Student: What surface does this nanobody cover on 7,8-dihydroneopterin aldolase from Halothiobacillus?

The target is: MSAKLSTADDWDWIVIDQLEFDAIIGIYPHEREQVQPLRVDLRLGVEPIHAAVQSDDISTTVDYQRVCETVMALAQSGQFNLVETLAQRCADALFAAFPIQAIQLSVSKPLALPYTRGVGVEIFRRRPVVEFEL

The starting binder is: QVQLVESGGGLVQAGGSLRLSCAASGFTDSIFLMAWFRRAPGKEREFVAAIIRTTGLTFYTDSVKGRFTISRDHAKNTVSLQMNSLRPEDTAVYYCATWDLNIGGYYWGQGTRVTVSA

A model of the two together, with the target as the first chain:
Amino acid sequence: MSAKLSTADDWDWIVIDQLEFDAIIGIYPHEREQVQPLRVDLRLGVEPIHAAVQSDDISTTVDYQRVCETVMALAQSGQFNLVETLAQRCADALFAAFPIQAIQLSVSKPLALPYTRGVGVEIFRRRPVVEFEL
Amino acid sequence: QVQLVESGGGLVQAGGSLRLSCAASGFTDSIFLMAWFRRAPGKEREFVAAIIRTTGLTFYTDSVKGRFTISRDHAKNTVSLQMNSLRPEDTAVYYCATWDLNIGGYYWGQGTRVTVSA
């Protein structure tokens, strides 16, 4: 058994601020027919970055460009109705594709209501325990 | 429901190559990732490689980078894993898996055995 299960106090955080792109999101007819801007902010909790610092090699850390590309691909493929669903699926997909221990993620529609700077959801998720079955 | 059919496993000498293939059928429109995992004897299942179905963006575990190549035929929902420079530690059952947008999780194939002899 590995003796090194990490906790939130041990994590380092990769930061992606204001990832902006267009996607289909929302329930109103105009939202189903036209893309609208989305804004995504991410904090990715990872095991301490010692290996990346020691090697100075991208292969030893989470590649934030690939994270952004994954989020955009998911949002554009999914055409979700609710920002809540999109947020949860982003977390699910990032846990599936990257060695991330926790995700803080916000998704907003900056143009959805004229009297706000945006509406959306913010979530925090820890990596789910993977049950190994054979 | 997605059905996954794997092929291409077998016995190979160290330094050799194998190509695994997996075809997805059924309700495939919601597949986001197509992936390979493996389970070595006495070990837990581990991630090997993945590809985003629509964009072709690829991901690899460190131990296979430069030796394994994942690819997909988008029109046929087929994913392949070209395994070159095989080592005895690559011996495992290799599982095809697809990650689905609707359930936010993987569907799993039954696996294909790869044995790499010294």

Tutor: Mainly two helices, one carrying target R66, E69, T70, A73, L74 and S77, the other R89, D92, A93, A96 and A97. All structures and binding outcomes here are predicted by a model, not measured. Numbering runs sequentially along each chain, with no antibody scheme. Each mutant is compared with its parent, the best design so far.

Student: What do the binder replacements L33I in CDR1 and I52T and L57V in CDR2 do?

Tutor: The mutant is far less likely to bind, by the model, and cannot be placed reliably. In the parent, L33 grazes target A96, I52 rests on target T70 and A73, and L57 on target R66. Smaller CDR2 side chains may cover that helix poorly, but the three effects cannot be separated.

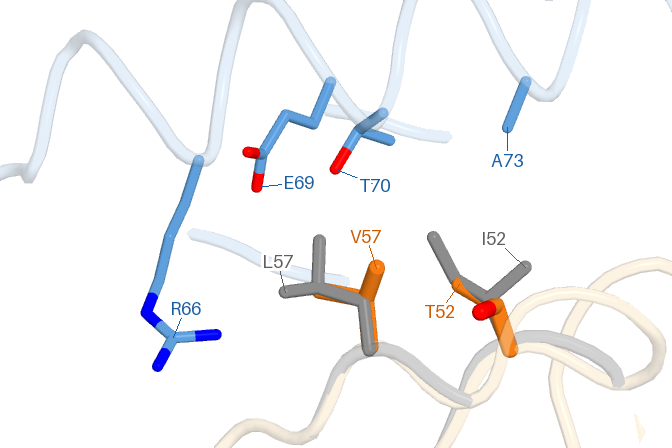
L57V and I52T overlaid on the parent's pose, with old side chains gray, new ones orange, and target R66, E69, T70 and A73 blue. The close-ups each come from a single predicted structure, whose polar contacts are dashed; the discussion ignores those that don't recur across predictions.

Student: What about L101I in CDR3?

Tutor: By the model, this one is more likely to bind, and it becomes the parent. Isoleucine keeps leucine's packing against target L74 and S77 and its backbone hydrogen bond to R89, and adds target F80. Branching nearer the backbone seems to fit this hydrophobic patch better.

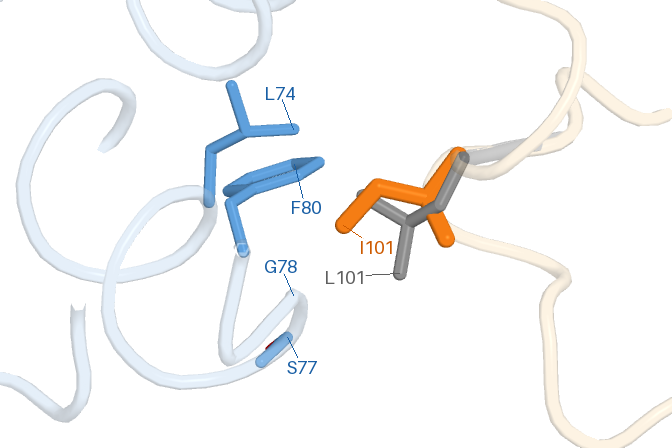
L101I beside target L74, S77, G78 and F80.

Student: And M34L, F59I and N102D, one in each CDR?

Tutor: Together they make binding more likely in the model, and all carry forward. Position 34 makes no steady contact either way, and 102 keeps its backbone bond to target R89, whose positive charge may suit aspartate. I59 keeps target F98 but gives up A97, which binder framework F47 now meets. Binder R45 loses target F132. No replacement can take sole credit here.

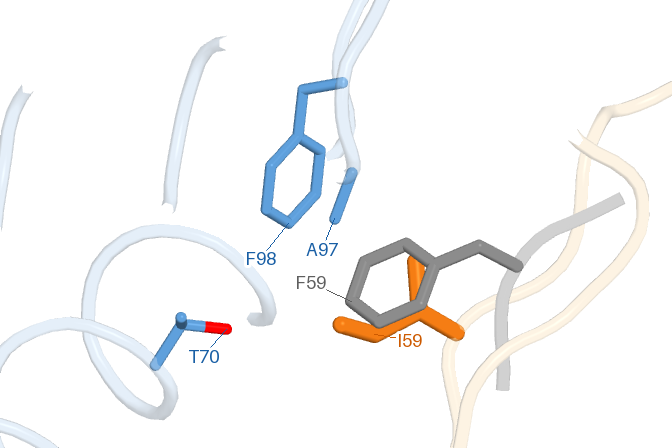
F59I beside target T70, A97 and F98.

Student: How do T55I and L57S in CDR2 fare?

Tutor: The model rates the pair more likely to bind, so both join the parent. T55 only brushes target A73, whereas I55 lies against E69 and A73. S57 trades leucine's packing on target R66 and E69 for a hydrogen bond to E69. Binder K65 gains target S59, while binder I52 loses A73. Plausibly, isoleucine covers the alanine while the hydroxyl suits the carboxylate.

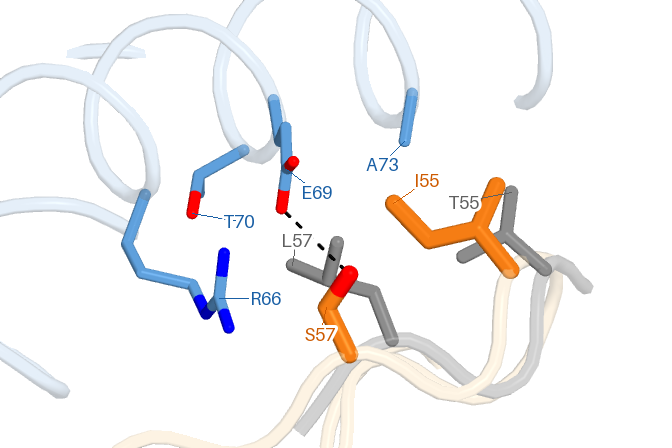
L57S and T55I beside target R66, E69, T70 and A73.

Student: What happens with T58Y in CDR2, plus D102Q and Y106M in CDR3?

Tutor: Predicted binding becomes far less likely, so the parent stays. Positions 58 and 102 keep their backbone bonds, and Q102 adds a hydrogen bond to the backbone of target G78. But M106 loses tyrosine's packing and hydrogen bond with target A96, binder W99 shifts from A96 to R89, and binder K65 leaves target S59. Uncovering A96 may be part of the cost.

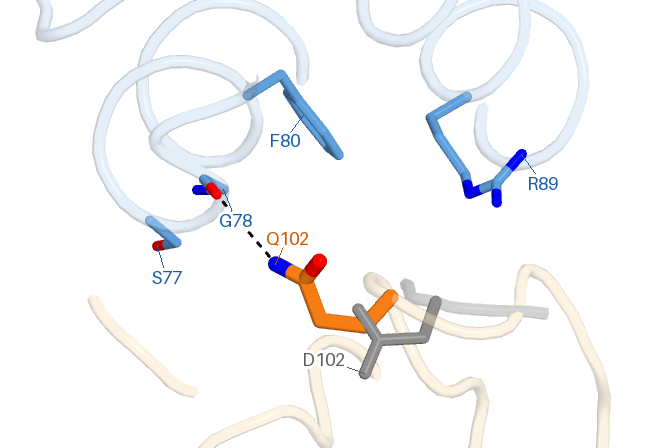
D102Q beside target S77, G78, F80 and R89.

Student: And I59F alone?

Tutor: Restoring phenylalanine leaves the design far less likely to bind, by the model. The ring keeps target F98 and adds R66, but binder F47 loses target A97. Its bulk may disturb the neighboring packing, which suggests that F59I contributes to the earlier gain.

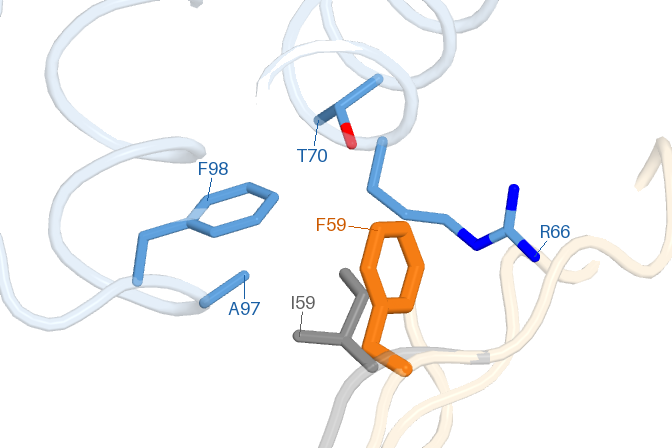
I59F beside target R66, T70, A97 and F98.

Student: What of L33N in CDR1 with T54Q in CDR2?

Tutor: The model finds this mutant far less likely to bind and gives it no dependable pose. In the parent, L33 lightly touches target A93, A96 and A97, and T54 skims target A73 and S77. A polar amide may be poorly accommodated among the three alanines near position 33.

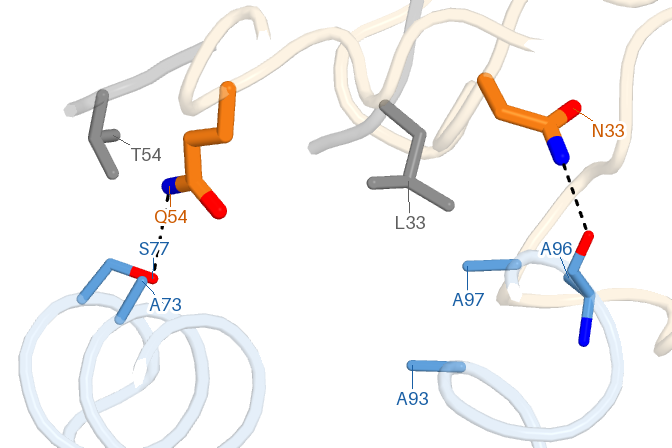
L33N and T54Q with target A73, S77, A93, A96 and A97.

Student: Suppose the replacements are I55Y in CDR2 and I103Y in CDR3?

Tutor: Binding is much less likely, by the model. Y55 keeps target E69 and A73 and adds a hydrogen bond to Q76. Position 103 loses its faint touch on target R89, and binder W99 loses target L74. A new bond at the rim may not repay lost central packing.

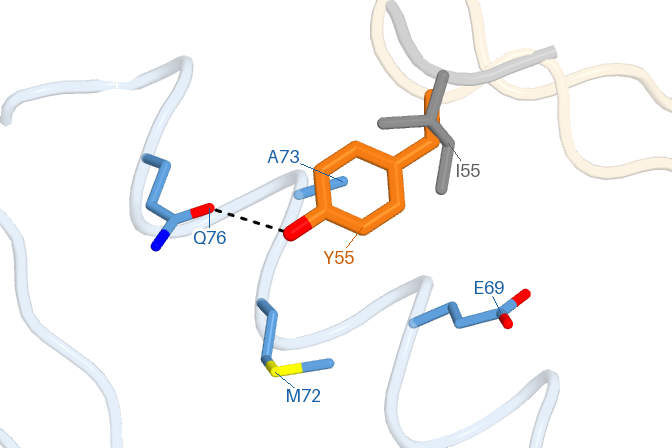
I55Y beside target E69, M72, A73 and Q76.

Student: How about I59V, with I103W and G104W in CDR3?

Tutor: That combination is predicted to be far less likely to bind, and its placement is uncertain. The parent's I59 sits against target F98, while I103 and G104 just reach target R89, and G104 also D92. Two tryptophans could crowd the loop, though the shorter valine may also matter.

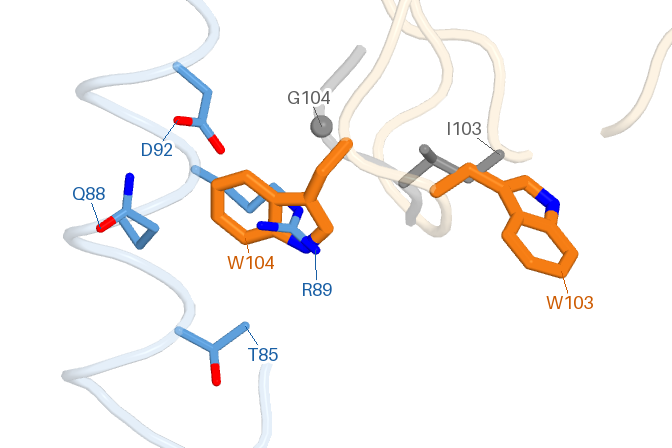
G104W and I103W overlaid on the parent's pose, near target T85, Q88, R89 and D92.

Student: What follows from S57D and D102G?

Tutor: A mutant far less likely to bind, by the model. D57 forms a salt bridge with target R66, but puts negative charge beside E69, serine's former partner. Binder I55 loses E69, and binder K65 loses target S59. G102 keeps the backbone bond to target R89. Charge repulsion is a plausible cause, and glycine may loosen CDR3 too.

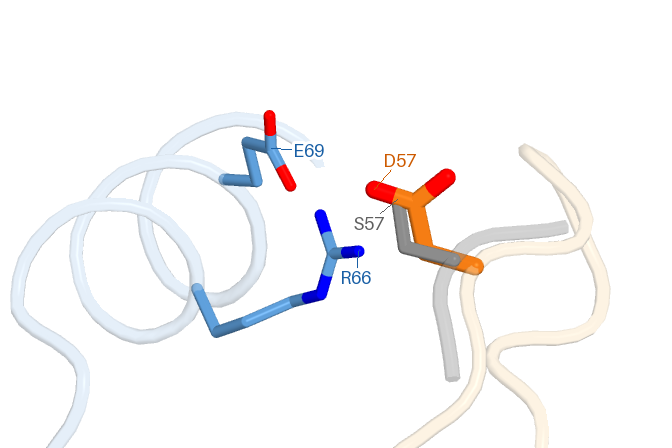
S57D beside target R66 and E69.

Student: And W99Y in CDR3?

Tutor: This replacement alone makes modelled binding far less likely, with no trustworthy pose. W99 spans both target helices, touching L74, D92, A93 and A96. Tyrosine's single ring is probably too small to bridge them.

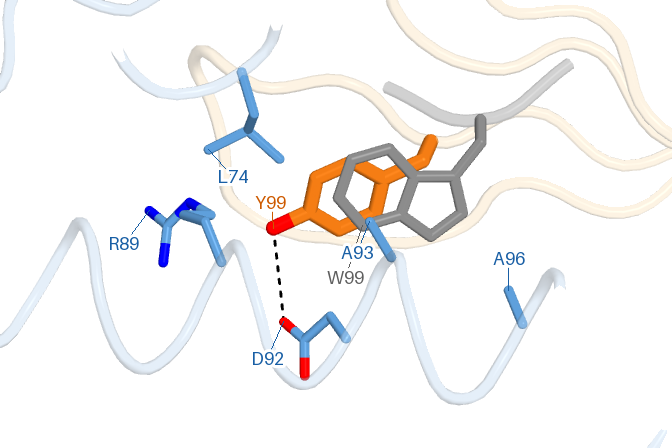
W99Y with target L74, R89, D92, A93 and A96.

Student: What does Y106K do in the same loop?

Tutor: By the model, the mutant is much less likely to bind, and no clear pose emerges. Y106 lies on target A96 and hydrogen bonds to its backbone. A flexible, charged lysine presumably cannot do both jobs.

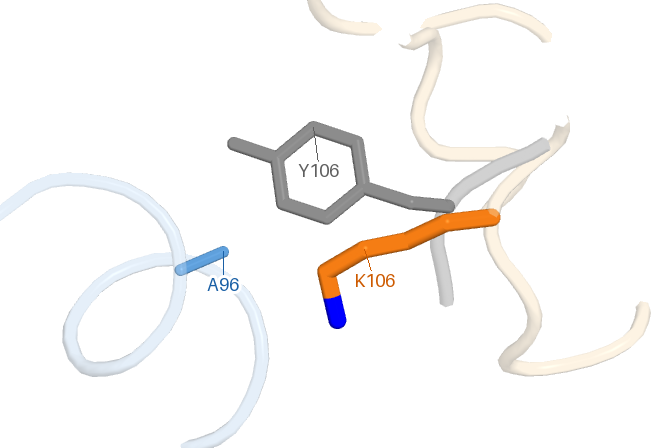
Y106K overlaid on the parent's pose, near target A96.

Student: What about T54Q and I59T in CDR2?

Tutor: They leave the design less likely to bind, according to the model. Q54 turns a light touch on target S77 into packing, and T59 still meets target F98, so the contacts do not explain the drop. Polar threonine may be a poorer partner for that ring.

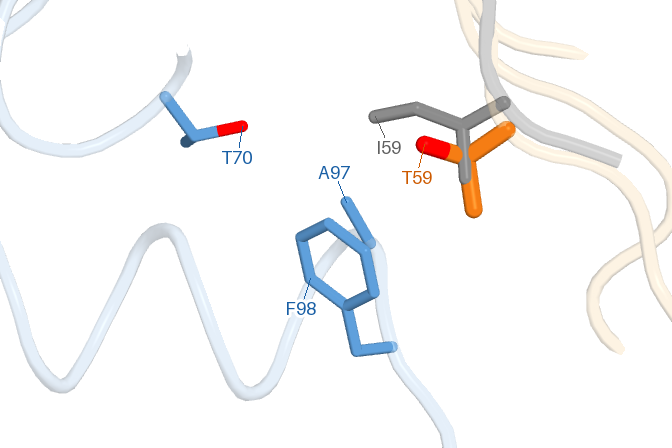
I59T beside target T70, A97 and F98.

Student: How do F32N, I52H and G104Q fare, one in each CDR?

Tutor: The model rates binding far less likely and cannot settle on a pose. The parent's F32 covers target T70, A73 and L74, I52 meets target T70, and G104 grazes target R89 and D92. Polar replacements probably strip hydrophobic cover from the first helix, though none is tested alone.

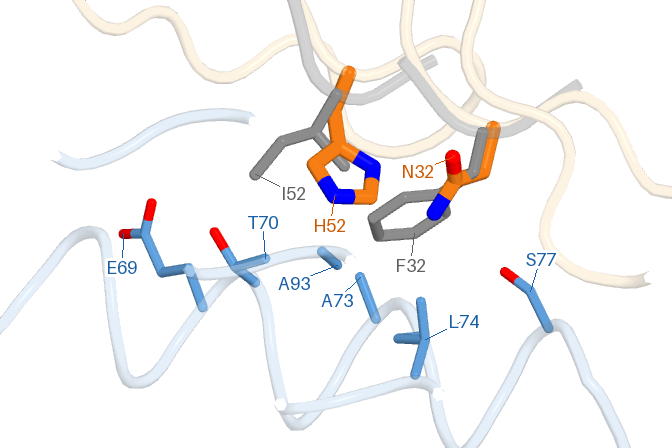
F32N and I52H overlaid on the parent's pose, near target E69, T70, A73, L74, S77 and A93.

Student: And T54V in CDR2?

Tutor: It is about as likely to bind as the parent, by the model, and is not kept. Valine, like threonine, only skims target A73 and S77, so the hydroxyl seems to matter little.

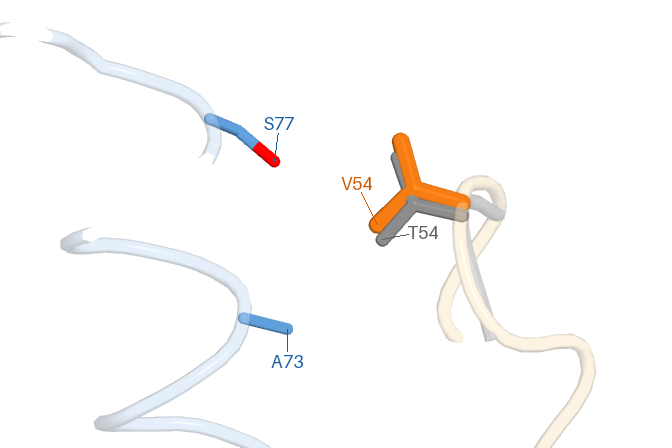
T54V beside target A73 and S77.

Student: What about I101S in CDR3?

Tutor: Serine makes predicted binding far less likely, leaving no reliable pose. It is probably too small and polar to replace isoleucine against target L74, S77 and F80.

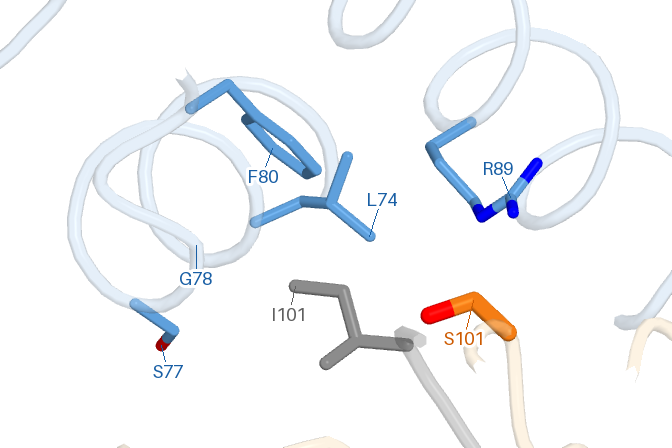
I101S with target L74, S77, G78, F80 and R89.

Student: And L33F in CDR1?

Tutor: The modelled likelihood of binding is about unchanged, so L33 stays. Where leucine only brushes the surface, phenylalanine presses on target T70, A93 and A97. Binder D62 gains target S59, but binder I55 loses target E69, so the changes may cancel.

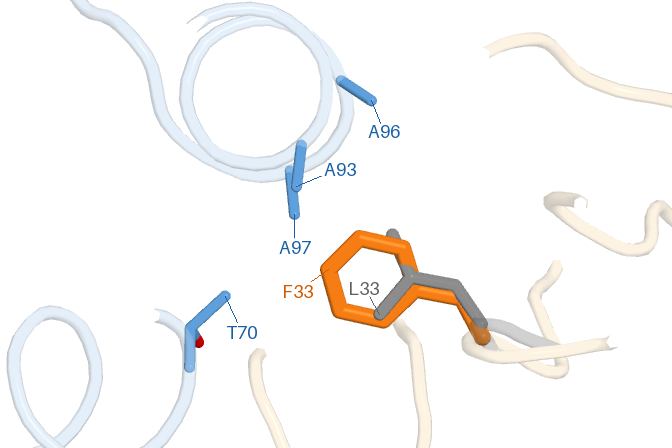
L33F beside target T70, A93, A96 and A97.

Student: Which design is best overall?

Tutor: The one with M34L, T55I, L57S, F59I, L101I and N102D. By the model, it is far more likely to bind than the start, with a confidently predicted interface.

Its sequence is: QVQLVESGGGLVQAGGSLRLSCAASGFTDSIFLLAWFRRAPGKEREFVAAIIRTIGSTIYTDSVKGRFTISRDHAKNTVSLQMNSLRPEDTAVYYCATWDIDIGGYYWGQGTRVTVSA

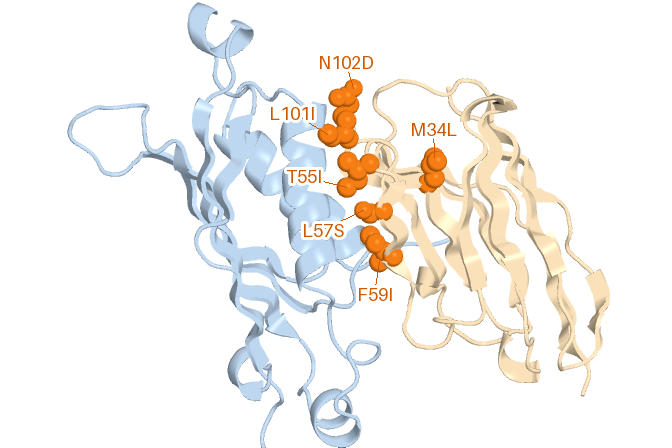
The final complex, with the target pale blue, the binder pale orange, and side chains that differ from the start as orange spheres.

Student: So what does this target want from a binder?

Tutor: The predictions favor hydrophobic cover across both helices: aromatic binder F32, W99 and Y106 over the patch around target L74 and A96, and isoleucines at binder 55, 59 and 101 against target A73, F98 and F80 respectively. They also favor a small, neutral hydrogen bond donor at binder 57 facing target E69, with backbone bonds from binder 58 and 102 to target R66 and R89.

They disfavor tyrosine at binder 99, serine at 101, lysine at 106 and phenylalanine at 59. Combined replacements also caution against polar side chains at binder 32, 33, 52 and 59, negative charge at 57, and extra bulk at 103 and 104. Added contacts alone do not guarantee that predicted binding becomes more likely.